User: The target is a TlpA family protein disulfide reductase from Nitrosomonas: MKSRVIYFSLLAASLWMAATMTLASPPQATIHPFVKGSFTQIQDRNNGKPFLLTFWSETCSYCMDELALLGRMQKIYPGHEIVIVAADPFLDESVIWQTMATHDLQLPETWVFSEHFPEIIYRDVDSRWRGELPLTFFVDAKGNKHKHMGVVSEEMLRAWFEQPEL

The starting design is a 66-residue minibinder: PLSEREYLRIRIRIFLSRVRRALRNDDDDDDDDYDNQYPNNGQYYYDYLFQQLVYIIKLAKKLAAQ

The two are predicted to dock like this:
């Protein structure tokens, strides 16, 4: 008779523990459509917070060297905003996530070109940009943009991430 | 909306125009010698042109498979 009460109490505790385990979902990462105006939207959302934004493509071998470096730097400097933009119009989401995983980029803010004519985006981001990759922007807390064409160095990234927050 | 064939033709035309301009970069009358960030005949621009060619081939293969 007392054993039935013990079994119900143990069963209730087990169900409660199982319910709490199923309530915790991993964060869902989304890929945002990058269109005309998207750089400005990202900049406005980060007003007063520095961020790094880099453009890459599936066929850009130099981009892969930079993504690998960013993956290492993200582990060293985890509190810094890194925005990754695929410059391939409508690149498949699975290819983007596989690329992020391959380079140890864990849940970066991720965007993909969503214009059929990427030239619309090139001109909007920088009037002189013709689509060369990798292209990286360092945006400080005041909103000043420092543009870098080509692979960023480890020394450049360390200097960026070790700046005082002002 | 553009058909896939019309879109491919546009991408080819853009590509050929960019190749032609790259071959003429030493005759360009741009007076500031380009910002070092975006050189016309730099390694990164030639890599961009190659990427555009690969993209055009992918589009053409997709159309041929239909």
């Amino acid at each position: 008779m007392k054993s039935r009460v013990i079994y119900f109490s143990l069963l209730a505790a087990s169900l409660w523990m199982a319910a709490t385990m199923t309530l915790a979902s991993p964060p869902q990462a989304t890929i945002h459509p990058f269109v005309k105006g998207s750089f400005t939207q990202i900049q406005d959302r980060n007003n007063g917070k520095p961020f790094l934004l880099t453009f890459w493509s599936e066929t850009c071998s130099y981009c892969m060297d930079e993504l690998a470096l960013l993956g290492r730097m993200q582990k060293i400097y985890p509190g810094h905003e890194i925005v990754i933009v695929a410059a391939d119009p409508f690149l498949d989401e699975s290819v983007i996530w596989q690329t992020m995983a391959t380079h140890d980029l864990q849940l970066p803010e991720t965007w993909v070109f969503s214009e059929h004519f990427p030239e619309i985006i090139y001109r909007d981001v920088d009037s002189r940009w013709r689509g060369e990759l990798p292209l990286t922007f360092f945006v400080d807390a005041k909103g000043n943009k420092h543009k870098h064409m080509g692979v960023v160095s480890e020394e450049m990234l360390r200097a960026w991430f070790e700046q005082p927050e002002l | 909306p553009l058909s896939e064939r019309e879109y491919l033709r546009i991408r080819i035309r853009i590509f050929l125009s960019r190749v032609r301009r790259a071959l003429r970069n030493d005759d360009d009358d741009d007076d500031d010698d380009y910002d070092n960030q975006y050189p016309n005949n730099g390694q990164y621009y030639y890599d961009y042109l190659f990427q555009q060619l690969v993209y055009i081939i992918k589009l053409a293969k997709k159309l041929a498979a239909q």

How does it sit on the target?

Reply: All structures and binding effects here are predictions, not measurements. In the binder's first helix, Y7 and I10 rest on target F117, while R11 and R18 form salt bridges with target E119. A long loop carries binder Y38 to target D126. The second helix lays Y44, Y45 and Y48 along the target's R130 to E132 loop, then runs past target C60, T59 and E58.

User: In the binder, R11 pairs with target E119, and Y44 touches target Y62, E132, P134, M149 and G150. What is the expected effect of R11W/Y44F?

Reply: It is expected to diminish binding greatly. No reliable pose emerges, so contacts cannot explain the loss.

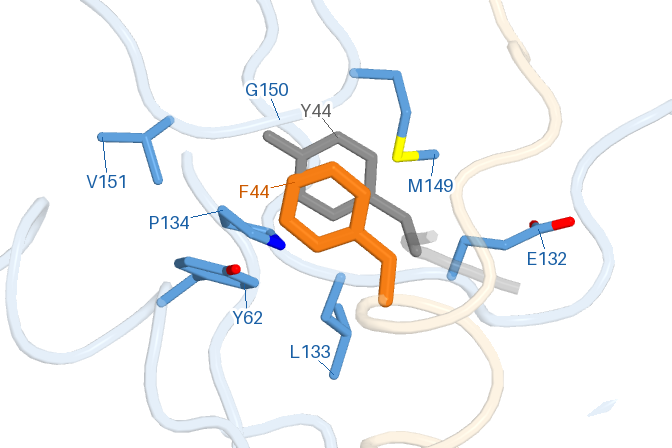
Binder mutation Y44F, old side chain gray and new orange, with target residues including Y62, E132 and M149 in blue. Only one of the repeated predictions is pictured each time, with dashes for its possible hydrogen bonds; the discussion ignores those that don't recur across predictions.

User: Does Y44F alone, at that same patch, leave binding intact?

Reply: No, it impairs predicted binding. F44 keeps most neighbours but loses target M149, and binder Q51 leaves target T59 and C60. The hydroxyl may help seat the second helix.

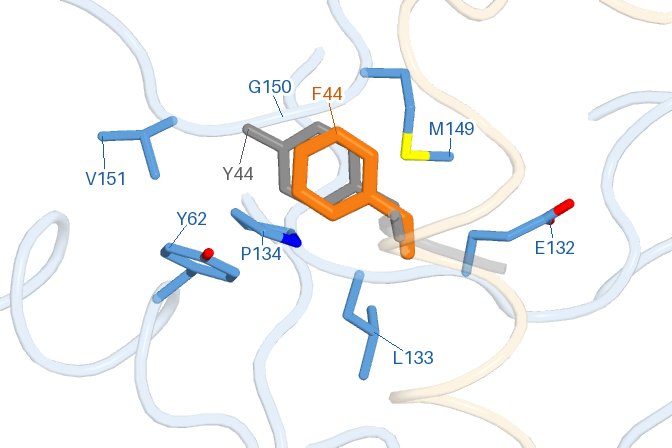
Y44F among target Y62, E132, P134 and M149.

User: Next door, Y45 lies against target R130 and E132. Is Y45D an improvement over the parent sequence?

Reply: No, it is predicted to be a large step backward. D45 makes no lasting contact, and binder R18 loses target E119. Aspartate lacks the ring's surface and may be repelled by target E132.

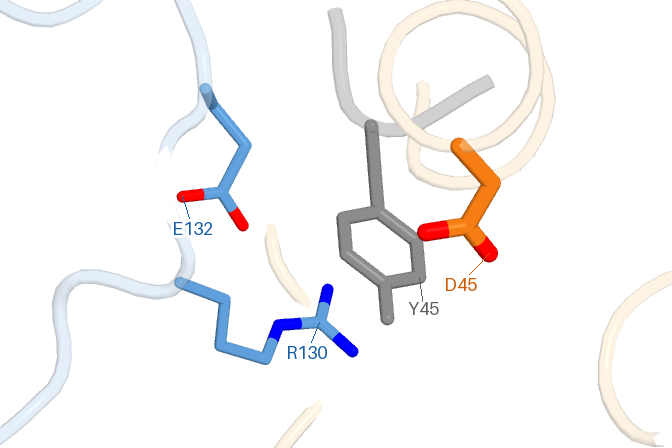
Y45D beside target R130 and E132.

User: Y45H/Q52R changes that tyrosine and second-helix Q52, which grazes target Y122. Is binding diminished?

Reply: Yes, predicted binding is greatly diminished. The mutant has no dependable pose, and neither mutation can be blamed alone.

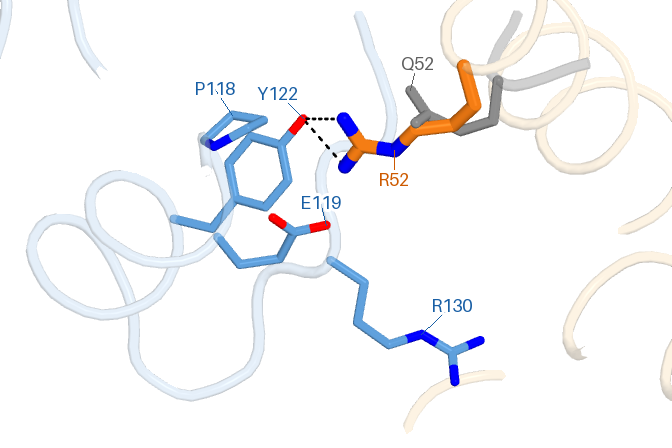
Q52R near target E119, Y122 and R130.

User: Loop residue Y38 hydrogen-bonds to target D126 and touches target R128, W129, K147 and M149. What should Y38M do?

Reply: It is expected to have essentially no effect. M38 makes no stable contact, but binder P39 reaches target M149, suggesting an adaptable loop.

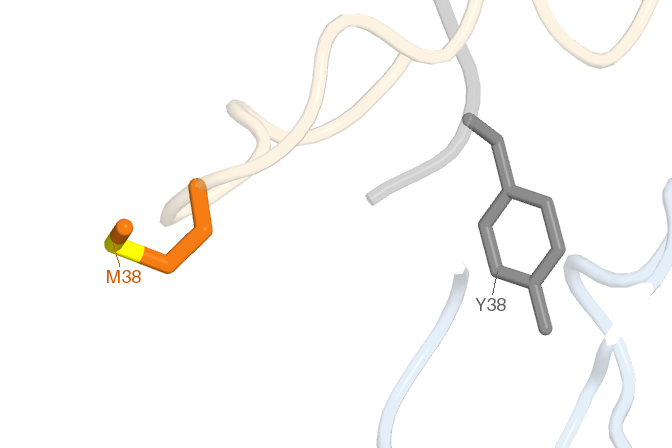
Y38M, with the old binder overlaid on the new pose.

User: First-helix R18 leans on target E119 in a salt bridge. Does R18I leave binding intact?

Reply: No, it badly impairs modelled binding. I18 holds nothing on the target, and binder Y45 comes off target R130 and E132. That wider shift may matter more than the lost charge.

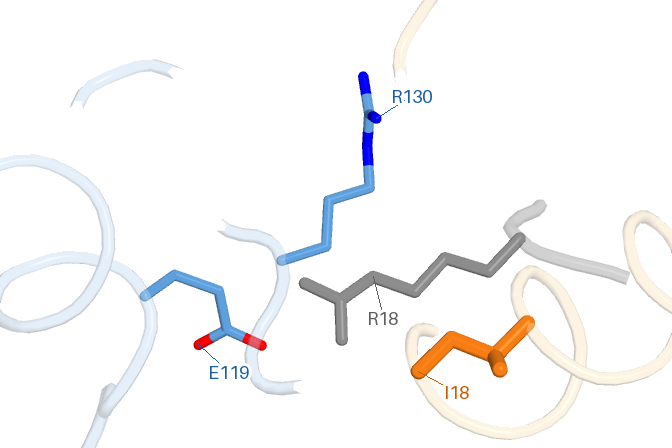
R18I near target E119 and R130.

User: R18E/Y38F replaces the binder's partners for target E119 and D126. Is it an improvement?

Reply: No, it is predicted to be on par. E18 makes no steady contact, while F38 rests on target E132 and M149. The salt bridge from position 18 thus seems dispensable, unless F38 compensates.

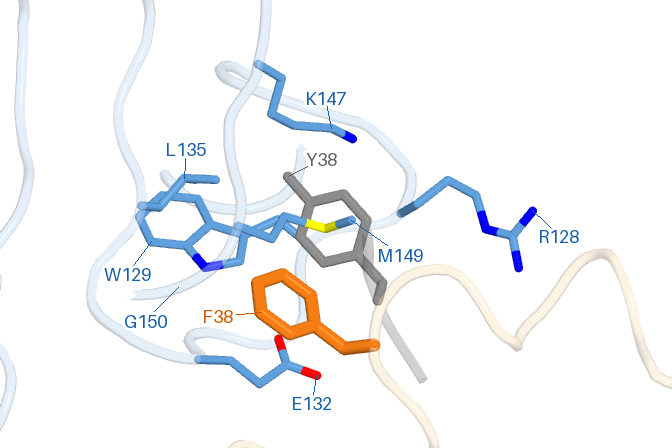
Y38F near target W129, E132 and M149.

User: Second-helix V54 touches target T59. Is binding diminished in V54I?

Reply: No, it is predicted to be enhanced, and this mutant becomes the parent sequence. I54 still touches target T59, and its extra carbon probably fills the space better. Binder R18 also gains a hydrogen bond to the backbone of target R130.

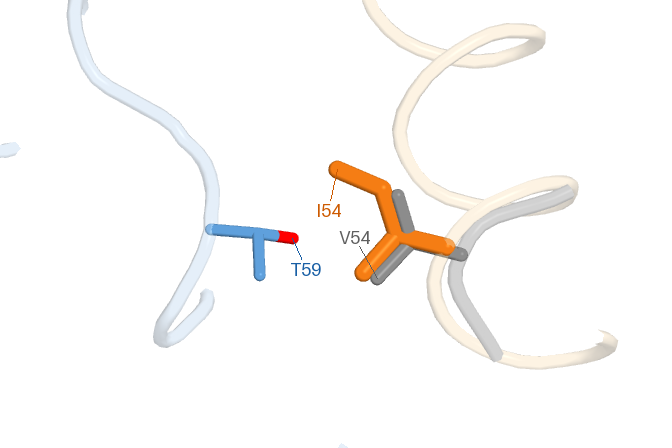
V54I beside target T59.

User: Loop residue Y34 has no regular target partner. What is expected of Y34D?

Reply: Binding is expected to stay about the same. D34 is also unengaged, which probably explains the tolerance.

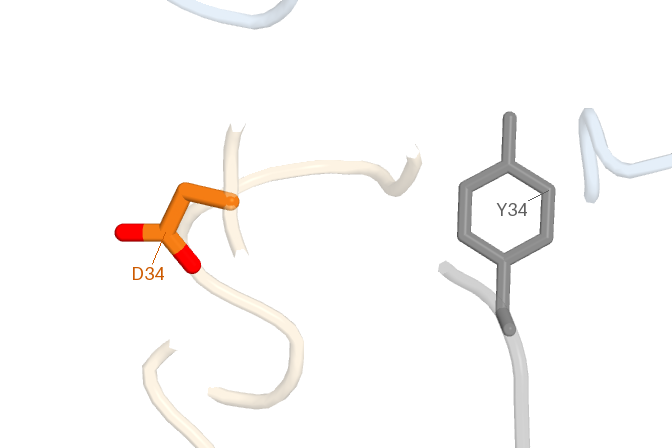
Y34D, with the old binder superimposed on the new pose.

User: First-helix L16 also lacks a steady contact. Does L16I leave binding intact?

Reply: Yes, predicted binding is essentially untouched. I16 stays off the target, and the similar hydrophobic side chain presumably suits the helix.

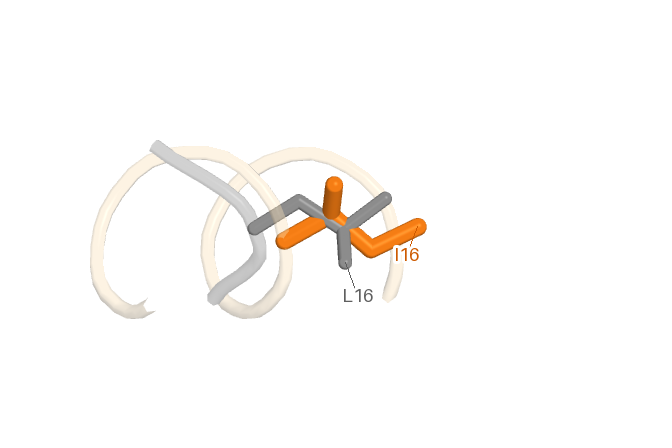
A close-up of L16I on the binder.

User: Second-helix Y48 covers target R130, G131 and E132, hydrogen-bonding to the R130 backbone. Is Y48A an improvement?

Reply: No, it is a large predicted setback. A48 only brushes target G131 and E132, and binder Q43 and D47 lose contacts with target Y62. A methyl group seems too small to cover this loop.

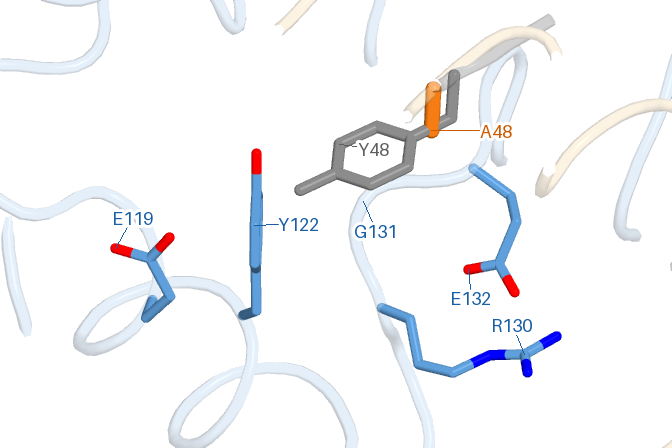
Y48A near target Y122, R130, G131 and E132.

User: Loop residue N36 just grazes target M149. Is binding diminished in N36G?

Reply: No, computed binding is undiminished. G36 loses that faint contact, which probably contributes little.

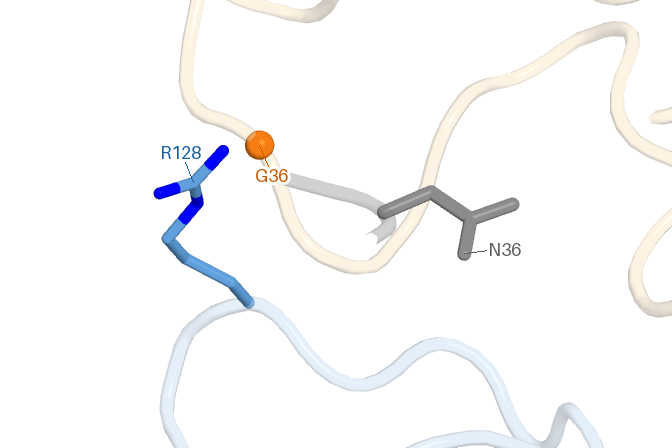
N36G near target R128, with the old binder overlaid on the new pose.

User: Second-helix K58 forms a salt bridge with target E58. What is the expected effect of K58L?

Reply: It is expected to diminish binding. L58 finds no partner, and the lost charge pairing is the likely cost.

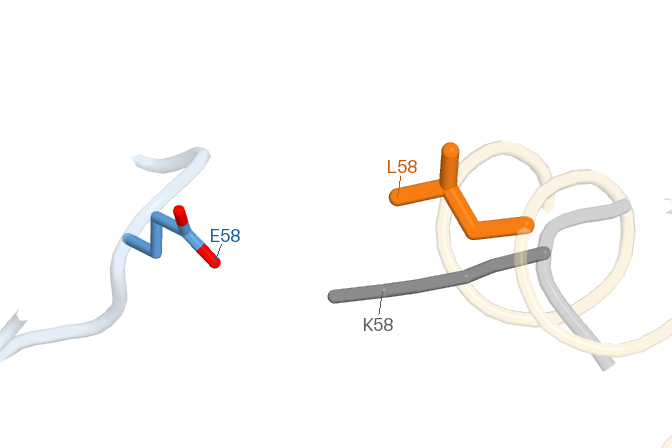
Binder K58L beside target E58.

User: Y34D/Q51R changes the unengaged loop tyrosine and second-helix Q51, which hydrogen-bonds to target S57 and touches target T59 and C60. Does binding stay intact?

Reply: No, predicted binding is severely impaired. R51 reaches instead to target L133 and the backbone of target G131. Since Y34D alone is neutral, the arginine is the likely cause, perhaps being too long for glutamine's site.

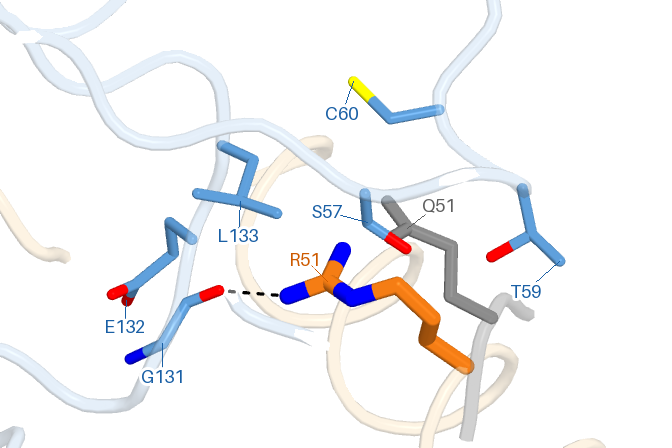
Q51R among target S57, T59, C60, G131 and L133.

User: In the first helix, R13 has no steady contact, and R18 hydrogen-bonds to the backbone of target R130. Is R13L/R18K an improvement?

Reply: Yes, a predicted improvement, and it becomes the parent sequence. K18 forms a salt bridge with target E119, binder I14 meets target F117, and L13 stays off the target. The helix may sit better, but neither mutation can be credited alone.

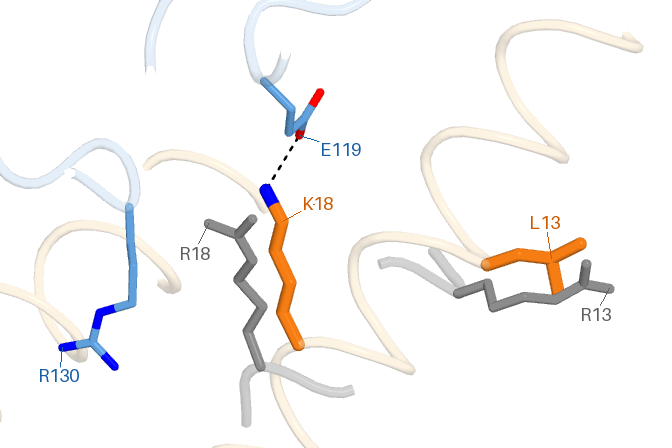
R13L/R18K with target E119 and R130.

User: Loop residue Q37 skims target K147, and Y48 now rests on target Y122 and G131. Is binding diminished in Q37E/Y48A?

Reply: Yes, it is predicted to be diminished. E37 forms a salt bridge with target K147 but lies near the like-charged target D126, while A48 keeps only target G131. The missing ring is probably costly again.

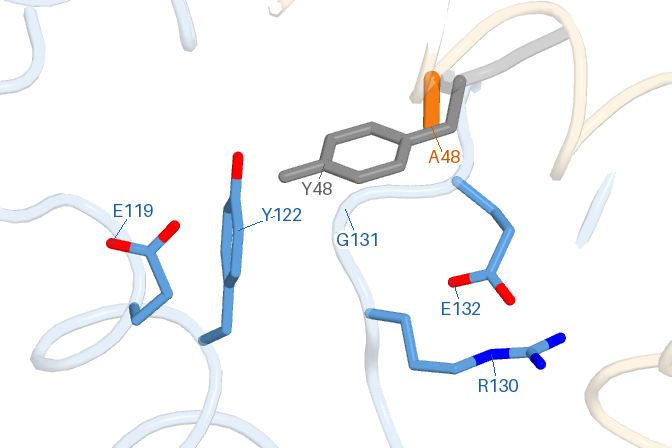
Y48A near target Y122 and G131.

User: Y38 still hydrogen-bonds to target D126 and touches target W129, K147 and M149. What should Y38Q do?

Reply: No real effect is expected. Q38 keeps only target M149, again suggesting that this tyrosine's contacts add little.

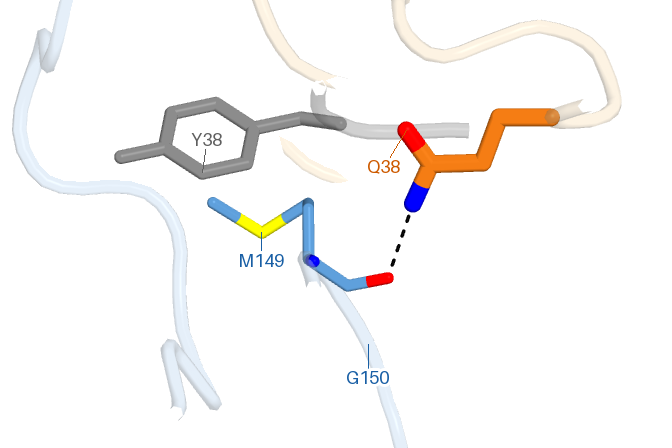
Y38Q near target M149 and G150, with the old binder laid over the new pose.

User: K18 pairs with target E119, and Y48 touches target Y122 and G131. Does K18I/Y48F leave binding intact?

Reply: No, it impairs modelled binding. I18 disengages, while F48 covers target Y122, R130, G131 and E132. Given R18I, isoleucine is the likelier cause, but Y48F is not isolated.

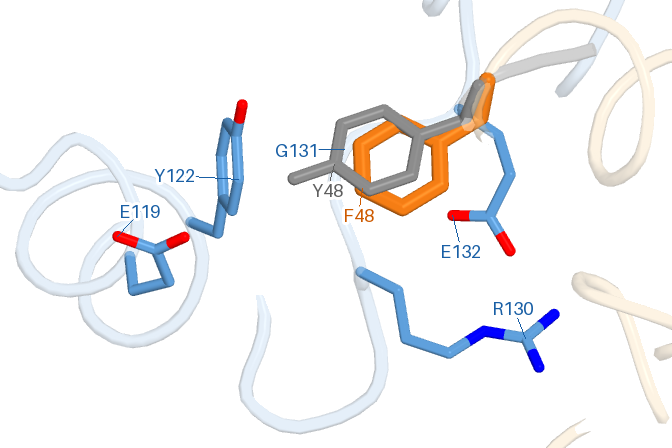
Y48F among target Y122, R130, G131 and E132.

User: Which design is best overall?

Reply: The one carrying R13L/R18K/V54I, predicted to bind far better than the start, with a confidently modelled interface: PLSEREYLRIRILIFLSKVRRALRNDDDDDDDDYDNQYPNNGQYYYDYLFQQLIYIIKLAKKLAAQ

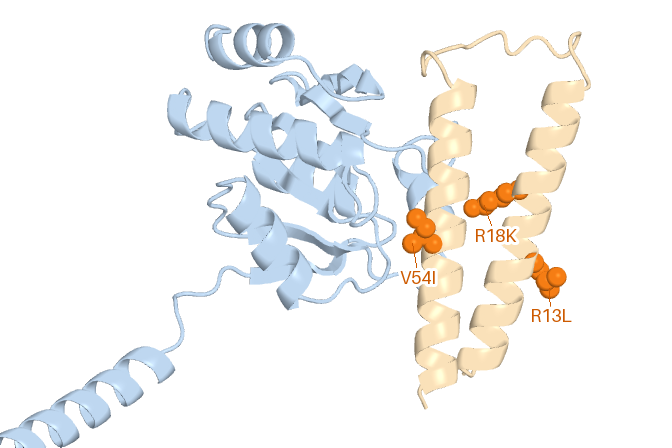
The final complex, target pale blue and binder pale orange, with side chains changed from the start as orange spheres.

User: What does this target want from a binder?

Reply: The predictions favor tyrosines at binder positions 44, 45 and 48, spread over the target's R130 to E132 loop and nearby Y122 and M149. Further along, they favor Q51 against target T59 and C60, isoleucine over valine at 54, and a positive K58 opposite target E58. In the first helix, Y7, I10 and I14 offer hydrophobic surface to target F117, while R11 and K18 pair with target E119, though the charge at 18 may not be essential.

Binder positions 16, 34, 36 and 38 tolerate the substitutions tried. The predictions disfavor phenylalanine at 44, aspartate at 45, alanine at 48, isoleucine at 18, leucine at 58 and probably arginine at 51.